Designing a nanobody against a LeuA allosteric domain

The target is the allosteric (dimerisation) domain of a Chitinophagaceae protein related to LeuA, or 2-isopropylmalate synthase, an enzyme of leucine biosynthesis. Its site spans two helical stretches and a loop, and it mixes hydrophobic side chains with charged ones. The binder is a nanobody with three variable loops, CDR1 to CDR3.

Target sequence: MKNSYLMHIDEQTTQGIPLEDISFLSSFKANLLEELLEEISVVEVTLSNPGSNEVAALIKVGAQSGEYTGYSVAIRWEAAIAKAFESIRYHIDLIANSPVKENIN

Starting nanobody: QVQLQESGGGLVQAGGSLRLSCAASGRNIGLLDMGWFRQAPGKEREFVAAVTGNGDSTYYADSVKGRFTISRDNAKNTVFLQMNSLKPEDTAVYYCAGGFFNDYSNPEEGMDYWGKGTQVTVSS

Modelled complex:
Amino acid sequence: MKNSYLMHIDEQTTQGIPLEDISFLSSFKANLLEELLEEISVVEVTLSNPGSNEVAALIKVGAQSGEYTGYSVAIRWEAAIAKAFESIRYHIDLIANSPVKENIN
Amino acid sequence: QVQLQESGGGLVQAGGSLRLSCAASGRNIGLLDMGWFRQAPGKEREFVAAVTGNGDSTYYADSVKGRFTISRDNAKNTVFLQMNSLKPEDTAVYYCAGGFFNDYSNPEEGMDYWGKGTQVTVSS
């Protein structure tokens, strides 16, 4: 499998967590976003407090349609990243399923 | 892209044992949290067991504690469910799932990948 985008992981997120593990997990979630977004070019991953039980993840995704940001706090760093990606997905799904756009001339 | 395939289901008498396997393909599942769920006809799908990606923690529904054991074999990219002391109430389609859950109170919410299921039938 080949990623079509650059994965950038902030060095702050390497505190006690192997970079390859963060990249592995993030690629799982980013690949799911490729089903919704065209031409993803970059994925940026930032973790805060990764050794604690209150981990924050900030995800930025650059795609053809624009830049998307996701943020979440979780007990596990794995879940923080996953939920931050899901917040981007839910936002995209809300826009796509909104009935308001049908009334614009 | 991960495909999950369950095997090992079948017909067994009450008190018997079965071992379910969930083979993953497409990618290494090393960090993926894995779980087993089941659905009996006319009922909602329910949680059975889960194991974290690093293998440090396992979780079980109260109805299967002490009888079922979840395990994983990273070299085979496979997850197992050993089911002992089976009861007719364990009759269901069993699904393997993978994802990343926040805590074990609702592991189904974090599951991105699902198998097609394998039937387990326990006769009295």
């Amino acid at each position: 499998m080949k990623n079509s985008y650059l994965m950038h992981i902030d060095e702050q997120t390497t505190q006690g967590i192997p970079l390859e593990d963060i990249s592995f997990l993030s690629s799982f979630k980013a690949n799911l976003l490729e089903e919704l977004l065209e031409e993803i070019s970059v994925v940026e991953v930032t973790l805060s407090n990764p050794g604690s039980n209150e981990v924050a993840a900030l995800i930025k995704v650059g795609a053809q349609s624009g830049e998307y940001t996701g943020y979440s706090v979780a007990i596990r760093w794995e879940a923080a990243i996953a939920k931050a990606f899901e917040s981007i997905r839910y936002h995209i799904d809300l826009i796509a399923n909104s009935p308001v756009k049908e009334n614009i001339n | 892209q991960v495909q999950l395939q369950e095997s090992g289901g079948g017909l067994v008498q009450a008190g018997g044992s079965l071992r379910l396997s969930c083979a993953a393909s497409g990618r290494n599942i090393g960090l993926l949290d894995m779980g087993w769920f089941r659905q009996a006809p006319g009922k909602e799908r329910e949680f059975v067991a889960a194991v974290t990606g690093n293998g440090d923690s396992t979780y079980y529904a109260d109805s299967v504690k002490g009888r079922f054991t979840i395990s994983r074999d990273n070299a085979k990219n496979t997850v197992f469910l050993q089911m002992n002391s089976l009861k007719p109430e364990d009759t269901a389609v069993y699904y393997c799932a993978g994802g990343f859950f926040n805590d074990y109170s609702n592991p189904e919410e974090g599951m991105d990948y699902w198998g097609k299921g394998t039937q387990v039938t326990v006769s009295s």

Residues are numbered sequentially along each chain, without an antibody numbering scheme. Every structure and outcome here comes from computation, and none has been measured in an experiment. Each step makes substitutions in the baseline, the best design so far, and is judged against it.

1. Would the binder bind better or worse after I29L+F101Y? Far worse, according to the prediction. In the starting design, Ile29 of CDR1 only grazes the target's Phe24, while Phe101 of CDR3 makes a backbone hydrogen bond to the target's Arg76. Both substitutions look mild, one moving a branch point and the other adding a hydroxyl. Yet the variant cannot be placed reliably on the target, and we cannot tell which is responsible. The starting design remains the baseline.

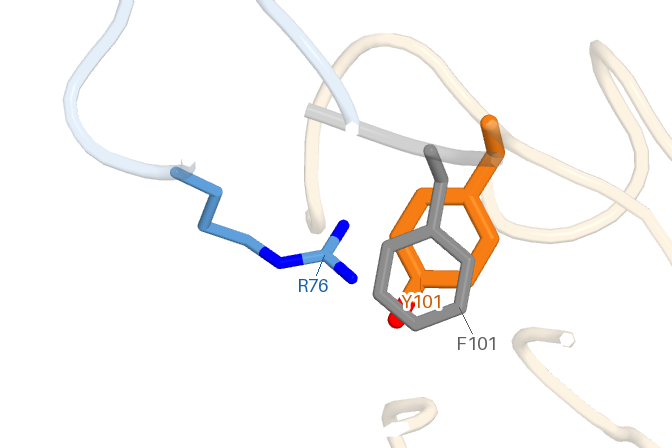
F101Y beside the target's Arg76, with the old side chain in gray, the new one in orange and target residues in blue. Each close-up shows one of several predicted models, with close polar atoms joined by dashes; the text counts only contacts that most of the models share.

2. Does binding survive R27W intact? No, it is predicted to weaken. Arg27 in CDR1 hydrogen-bonds to the target's Ser27 and rests against its Phe28. Tryptophan keeps the Phe28 contact and reaches the target's Phe24, and the binder's Tyr104 now leans on the target's Arg76, but the hydrogen bond is gone. The extra packing apparently does not replace what arginine offers: a long stem for the ring and a polar tip for the serine.

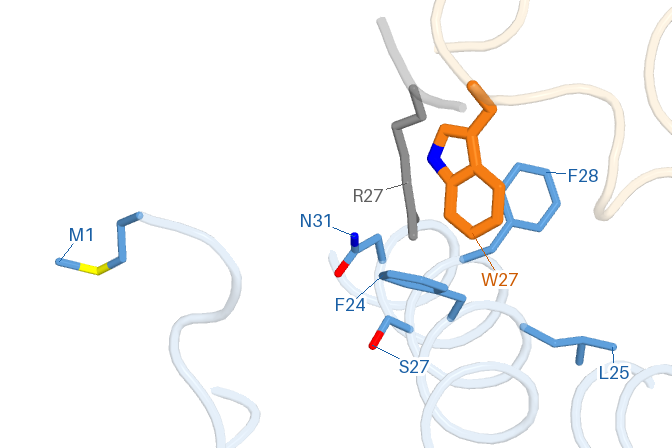
R27W with the target's Phe24, Ser27, Phe28 and their neighbours.

3. With T52H+D112L, would the binder hold the target more firmly? No, the expected grip is much looser. Thr52 in CDR2 makes only glancing contact with the target's Arg76. Asp112 in CDR3 forms a salt bridge with the target's Lys29 and touches its Leu32, though it also lies near the like charge of its Glu86. Leucine would remove both the repulsion and the salt bridge, while histidine adds bulk at position 52. No trustworthy complex emerges, and the two effects cannot be separated here.

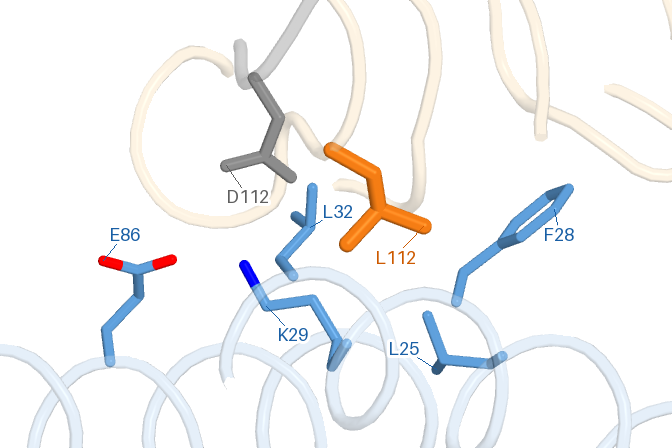
D112L among the target's Leu25, Phe28, Lys29, Leu32 and Glu86.

4. How does F101V affect recognition of the target? Recognition suffers in the model. The backbone hydrogen bond from position 101 to the target's Arg76 disappears, and valine merely brushes Arg76 and Ala79. Next door, the binder's Phe100 loses contact with the target's Ala82. A side chain can therefore matter even where the bond comes from the backbone, perhaps because valine, which branches close to the main chain, changes how the loop sits.

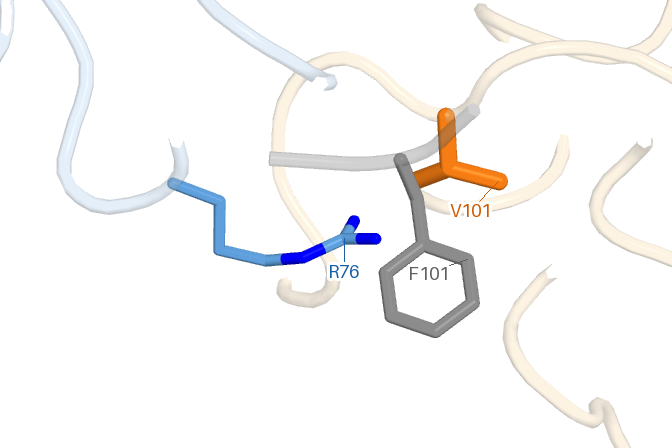
F101V next to the target's Arg76.

5. Can you tell whether D112V improves or worsens binding? It worsens predicted binding greatly. This time the CDR3 aspartate changes alone, and again there is no dependable pose. Valine might suit the target's Leu32 and would not repel its Glu86, but it cannot pair with its Lys29. Taken with step 3, this suggests that the salt bridge is worth more than relief from the nearby negative charge.

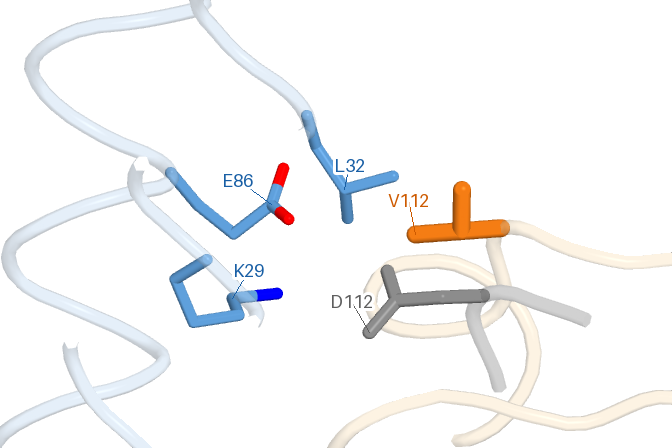
D112V with the target's Lys29, Leu32 and Glu86.

6. Does the L32Y variant gain or lose affinity relative to the baseline? It loses computed affinity. The binder's Leu32, in CDR1, sits against the target's Phe28, and a tyrosine might seem a natural partner for that ring. However, the variant has no convincing placement, so there are no new contacts to inspect. A larger, stiffer side chain may fit poorly where the binder's Val2, Arg27, Phe100 and Tyr113 already gather around the same phenylalanine.

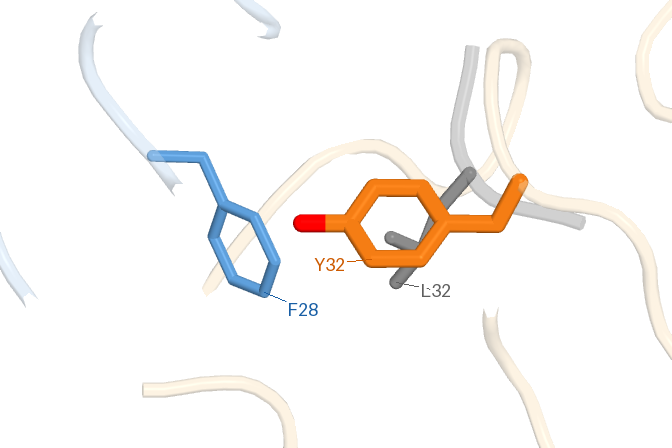
L32Y facing the target's Phe28.

7. Would binding be better or worse after D33G? Much worse, the model says. Asp33 of CDR1 forms a salt bridge with Arg76 in the target's loop. Glycine removes the charge along with the whole side chain, and the binding pose becomes uncertain. The lost ion pair is the likeliest cause, although a more flexible backbone could contribute.

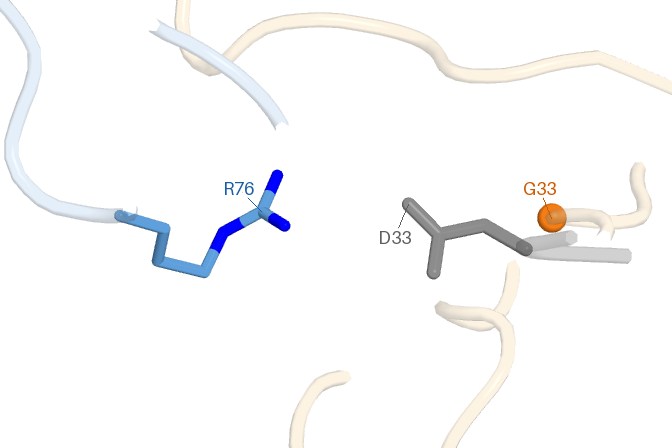
D33G near the target's Arg76.

8. Does binding come through F100T+F101L intact? Yes, and it is predicted to improve greatly. Phe100 in CDR3 lies against the target's Leu25, Phe28 and Ala82. Threonine gives up the first two, keeps Ala82, reaches the target's Glu78 and hydrogen-bonds to its Lys29. A small polar side chain plausibly suits this spot between two charged residues. Leu101 preserves the backbone hydrogen bond to the target's Arg76, which valine lost. The gain belongs to the pair, and both substitutions enter the baseline.

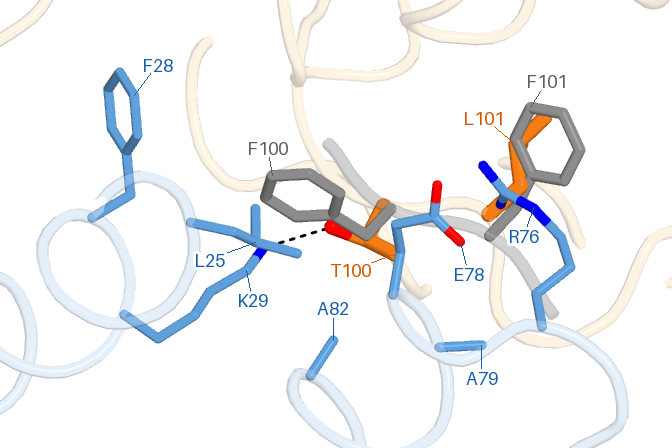
F100T+F101L with target residues including Phe28, Lys29, Arg76, Glu78 and Ala82.

9. Would R27A+L32F give a firmer hold on the target? No, the modelled hold is far weaker. In CDR1, Ala27 loses arginine's contacts with the target's Ser27 and Phe28 and touches only its Phe24. Phe32 spreads across the target's Phe24, Leu25 and Phe28, where leucine met Phe28 alone. CDR3 adjusts too: Asp103 packs against the target's Ile75 and hydrogen-bonds to its backbone, Asp112 meets the target's Phe28, and Tyr113 loses a contact with the target's Leu32. New contacts evidently do not guarantee a better design. The missing bond to Ser27 echoes step 2, but either substitution could be costly.

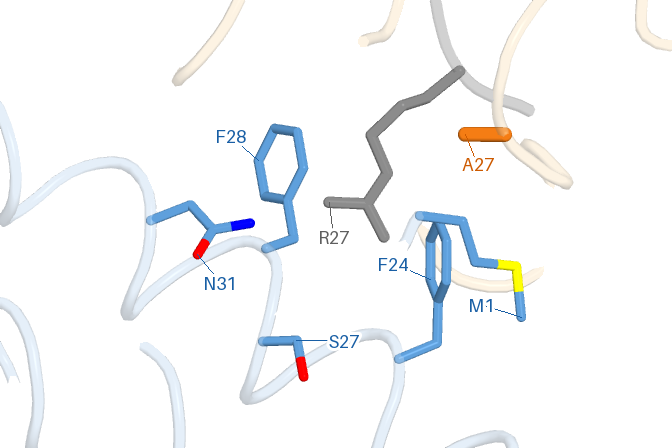
R27A with the target's Phe24, Ser27, Phe28 and Asn31.

10. What does L31W do to recognition? Computed recognition suffers badly. Leu31 in CDR1 nestles against the target's Asp21 and Phe24, and with tryptophan in its place the model finds no secure way to dock the binder. The double ring may be too large for a position that leucine fills comfortably, although without a reliable structure that remains an inference.

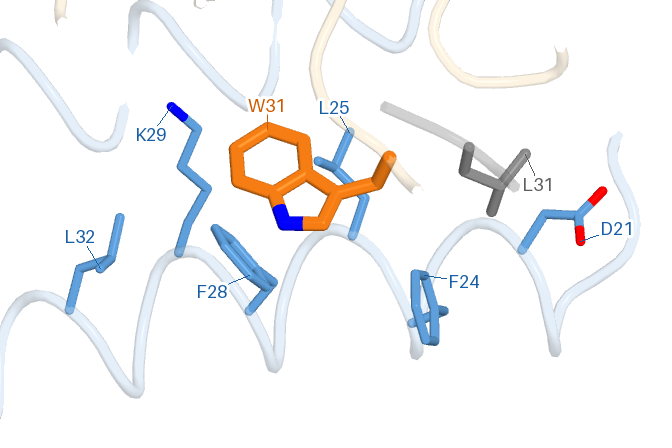
L31W with the target's Asp21, Phe24 and nearby helical residues.

11. Does T100F+Y104F improve or worsen binding? It worsens it sharply in the prediction. Back at position 100, phenylalanine lies against the target's Leu25, Phe28, Lys29 and Ala82, but the hydrogen bond to Lys29 and the contact with Glu78 are lost. Position 104, also in CDR3, only skims the target's Arg76 with or without its hydroxyl. The binder's Asn102 picks up contacts with the target's Ala74 and Ala79 and a hydrogen bond to the backbone of its Ile75, yet these do not compensate. Since Leu101 is still present, the result hints that Thr100 matters to the gain in step 8, though Y104F prevents a clean test.

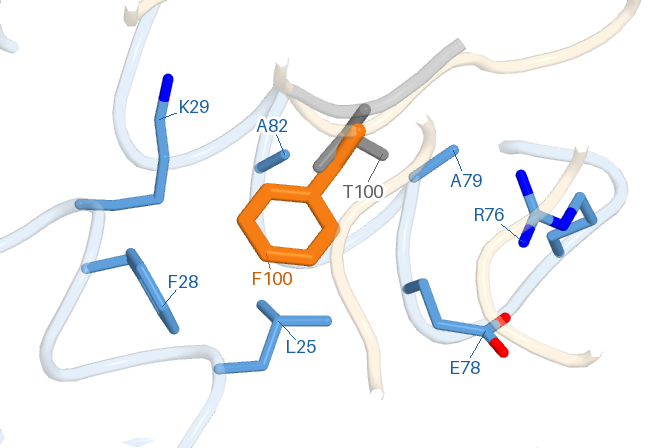
T100F surrounded by target residues including Leu25, Phe28, Lys29, Glu78 and Ala82.

12. Is affinity gained or lost with G99P? A great deal is lost, by this calculation. Gly99, near the start of CDR3, is only just in reach of the target's Lys29, and the proline variant has no credible pose. So faint a contact does not explain the loss. Glycine allows backbone angles that proline forbids, so the substitution may distort the loop just ahead of Thr100 and Leu101.

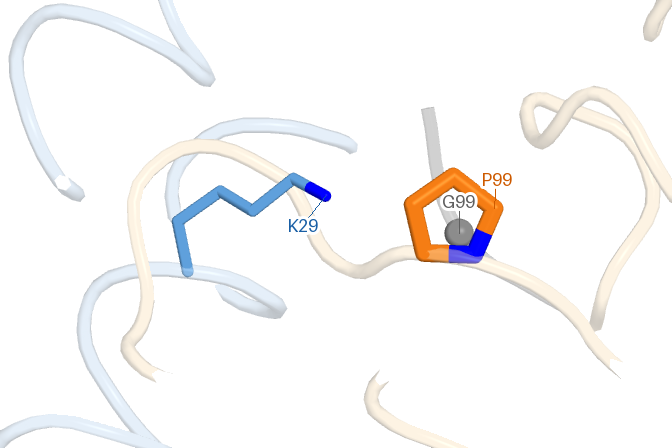
G99P near the target's Lys29, with the variant laid onto the earlier design's pose.

13. Would the binder do better or worse with N102L? Better, in the modelled complex. In the current baseline, Asn102 of CDR3 lies against the target's Lys83, and leucine does the same. With the partner unchanged, the contacts alone do not account for the gain. Lysine does carry a long hydrocarbon stem below its charge, however, and leucine may cover that surface better than a polar amide can. Leu102 joins the baseline.

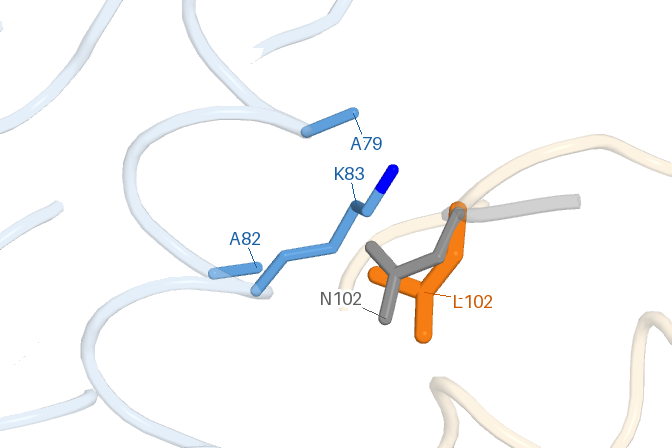
N102L alongside the target's Ala79, Ala82 and Lys83.

14. Can binding withstand G99M? No, it is expected to weaken severely. Methionine replaces the CDR3 glycine that just reaches the target's Lys29, and no reliable complex results. Methionine restricts the backbone much less than proline, so proline's rigidity is unlikely to be the whole story. This position may have little room for a side chain, or may need a backbone shape that glycine adopts most easily.

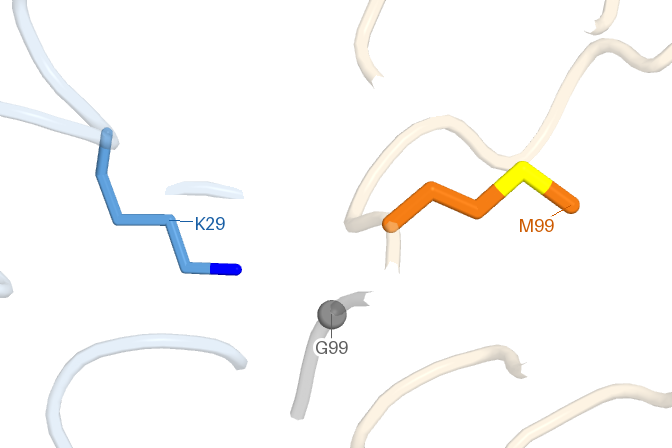
G99M close to the target's Lys29.

15. Would the hold be firmer with R27F+G99E? No, the prediction is for a far weaker one. Phenylalanine in CDR1 cannot make Arg27's hydrogen bond to the target's Ser27. Glutamate in CDR3 could in principle pair with the target's Lys29, but it again puts a side chain where glycine has none. The pose is too uncertain to show any such pairing. Both positions have already proved sensitive on their own, so either change could explain the result.

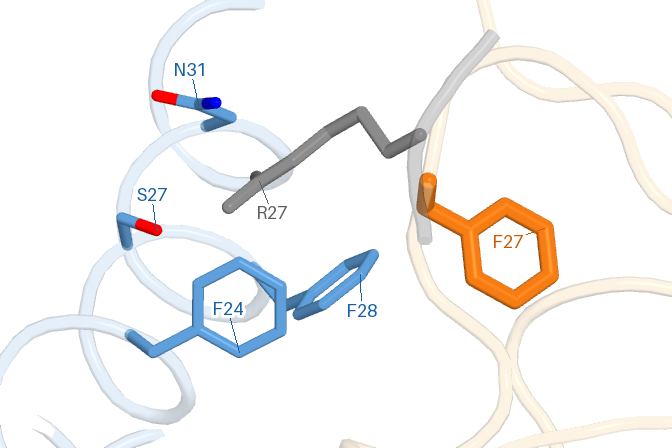
R27F with the target's Phe24, Ser27, Phe28 and Asn31, the variant laid onto the earlier design's pose.

16. How is recognition affected by R27K+D33Y? It falls steeply in the model. Lysine keeps the positive charge at CDR1 position 27, but is shorter than arginine and lacks its broad hydrogen-bonding tip for the target's Ser27. Tyrosine at position 33 cannot form the salt bridge with the target's Arg76. The binder again has no well-defined placement. Step 7 suggests that losing Asp33 could be enough, so we do not learn whether lysine alone would be tolerated.

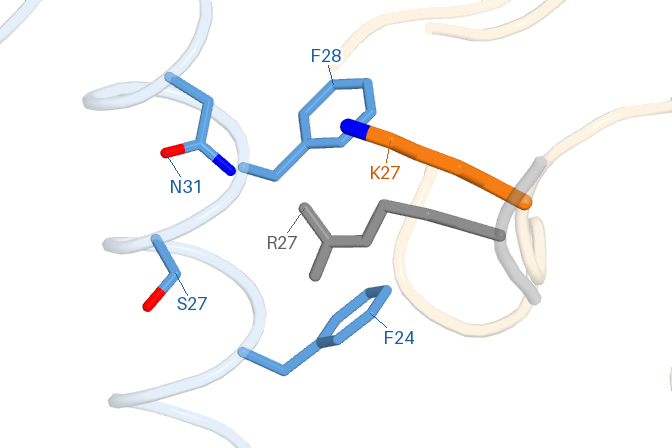
R27K with the target's Phe24, Ser27, Phe28 and Asn31.

The best design overall is the one from step 13, carrying F100T+F101L+N102L, three adjacent substitutions in CDR3. Its interface is modelled with confidence, and it is predicted to bind far better than the starting nanobody.

Final nanobody: QVQLQESGGGLVQAGGSLRLSCAASGRNIGLLDMGWFRQAPGKEREFVAAVTGNGDSTYYADSVKGRFTISRDNAKNTVFLQMNSLKPEDTAVYYCAGGTLLDYSNPEEGMDYWGKGTQVTVSS

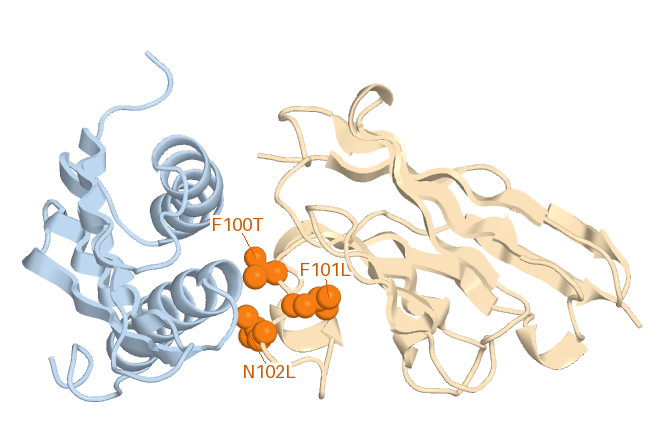
The whole final complex, with the target in pale blue, the binder in pale orange and the side chains that differ from the start as orange spheres.

So what does this target want from a binder? The predictions favor close packing around its Phe28, supplied by the binder's framework Val2 together with Arg27, Leu32 and Tyr113, while the binder's Leu31 covers the target's Asp21 and Phe24. They also favor specific polar partners: arginine at 27 for the target's Ser27, aspartate at 33 for its Arg76, and aspartate at 112 for its Lys29, despite the nearby Glu86.

In CDR3, the preferred arrangement is glycine at 99, a small hydrogen-bonding threonine at 100 facing the target's Lys29, a leucine at 101 that preserves the backbone bond to its Arg76, and a hydrophobic leucine at 102 against its Lys83. The predictions argue against removing either salt bridge, replacing Gly99, putting valine at 101, or introducing large aromatic side chains at 27, 31 and 32, however inviting the target's exposed rings may look.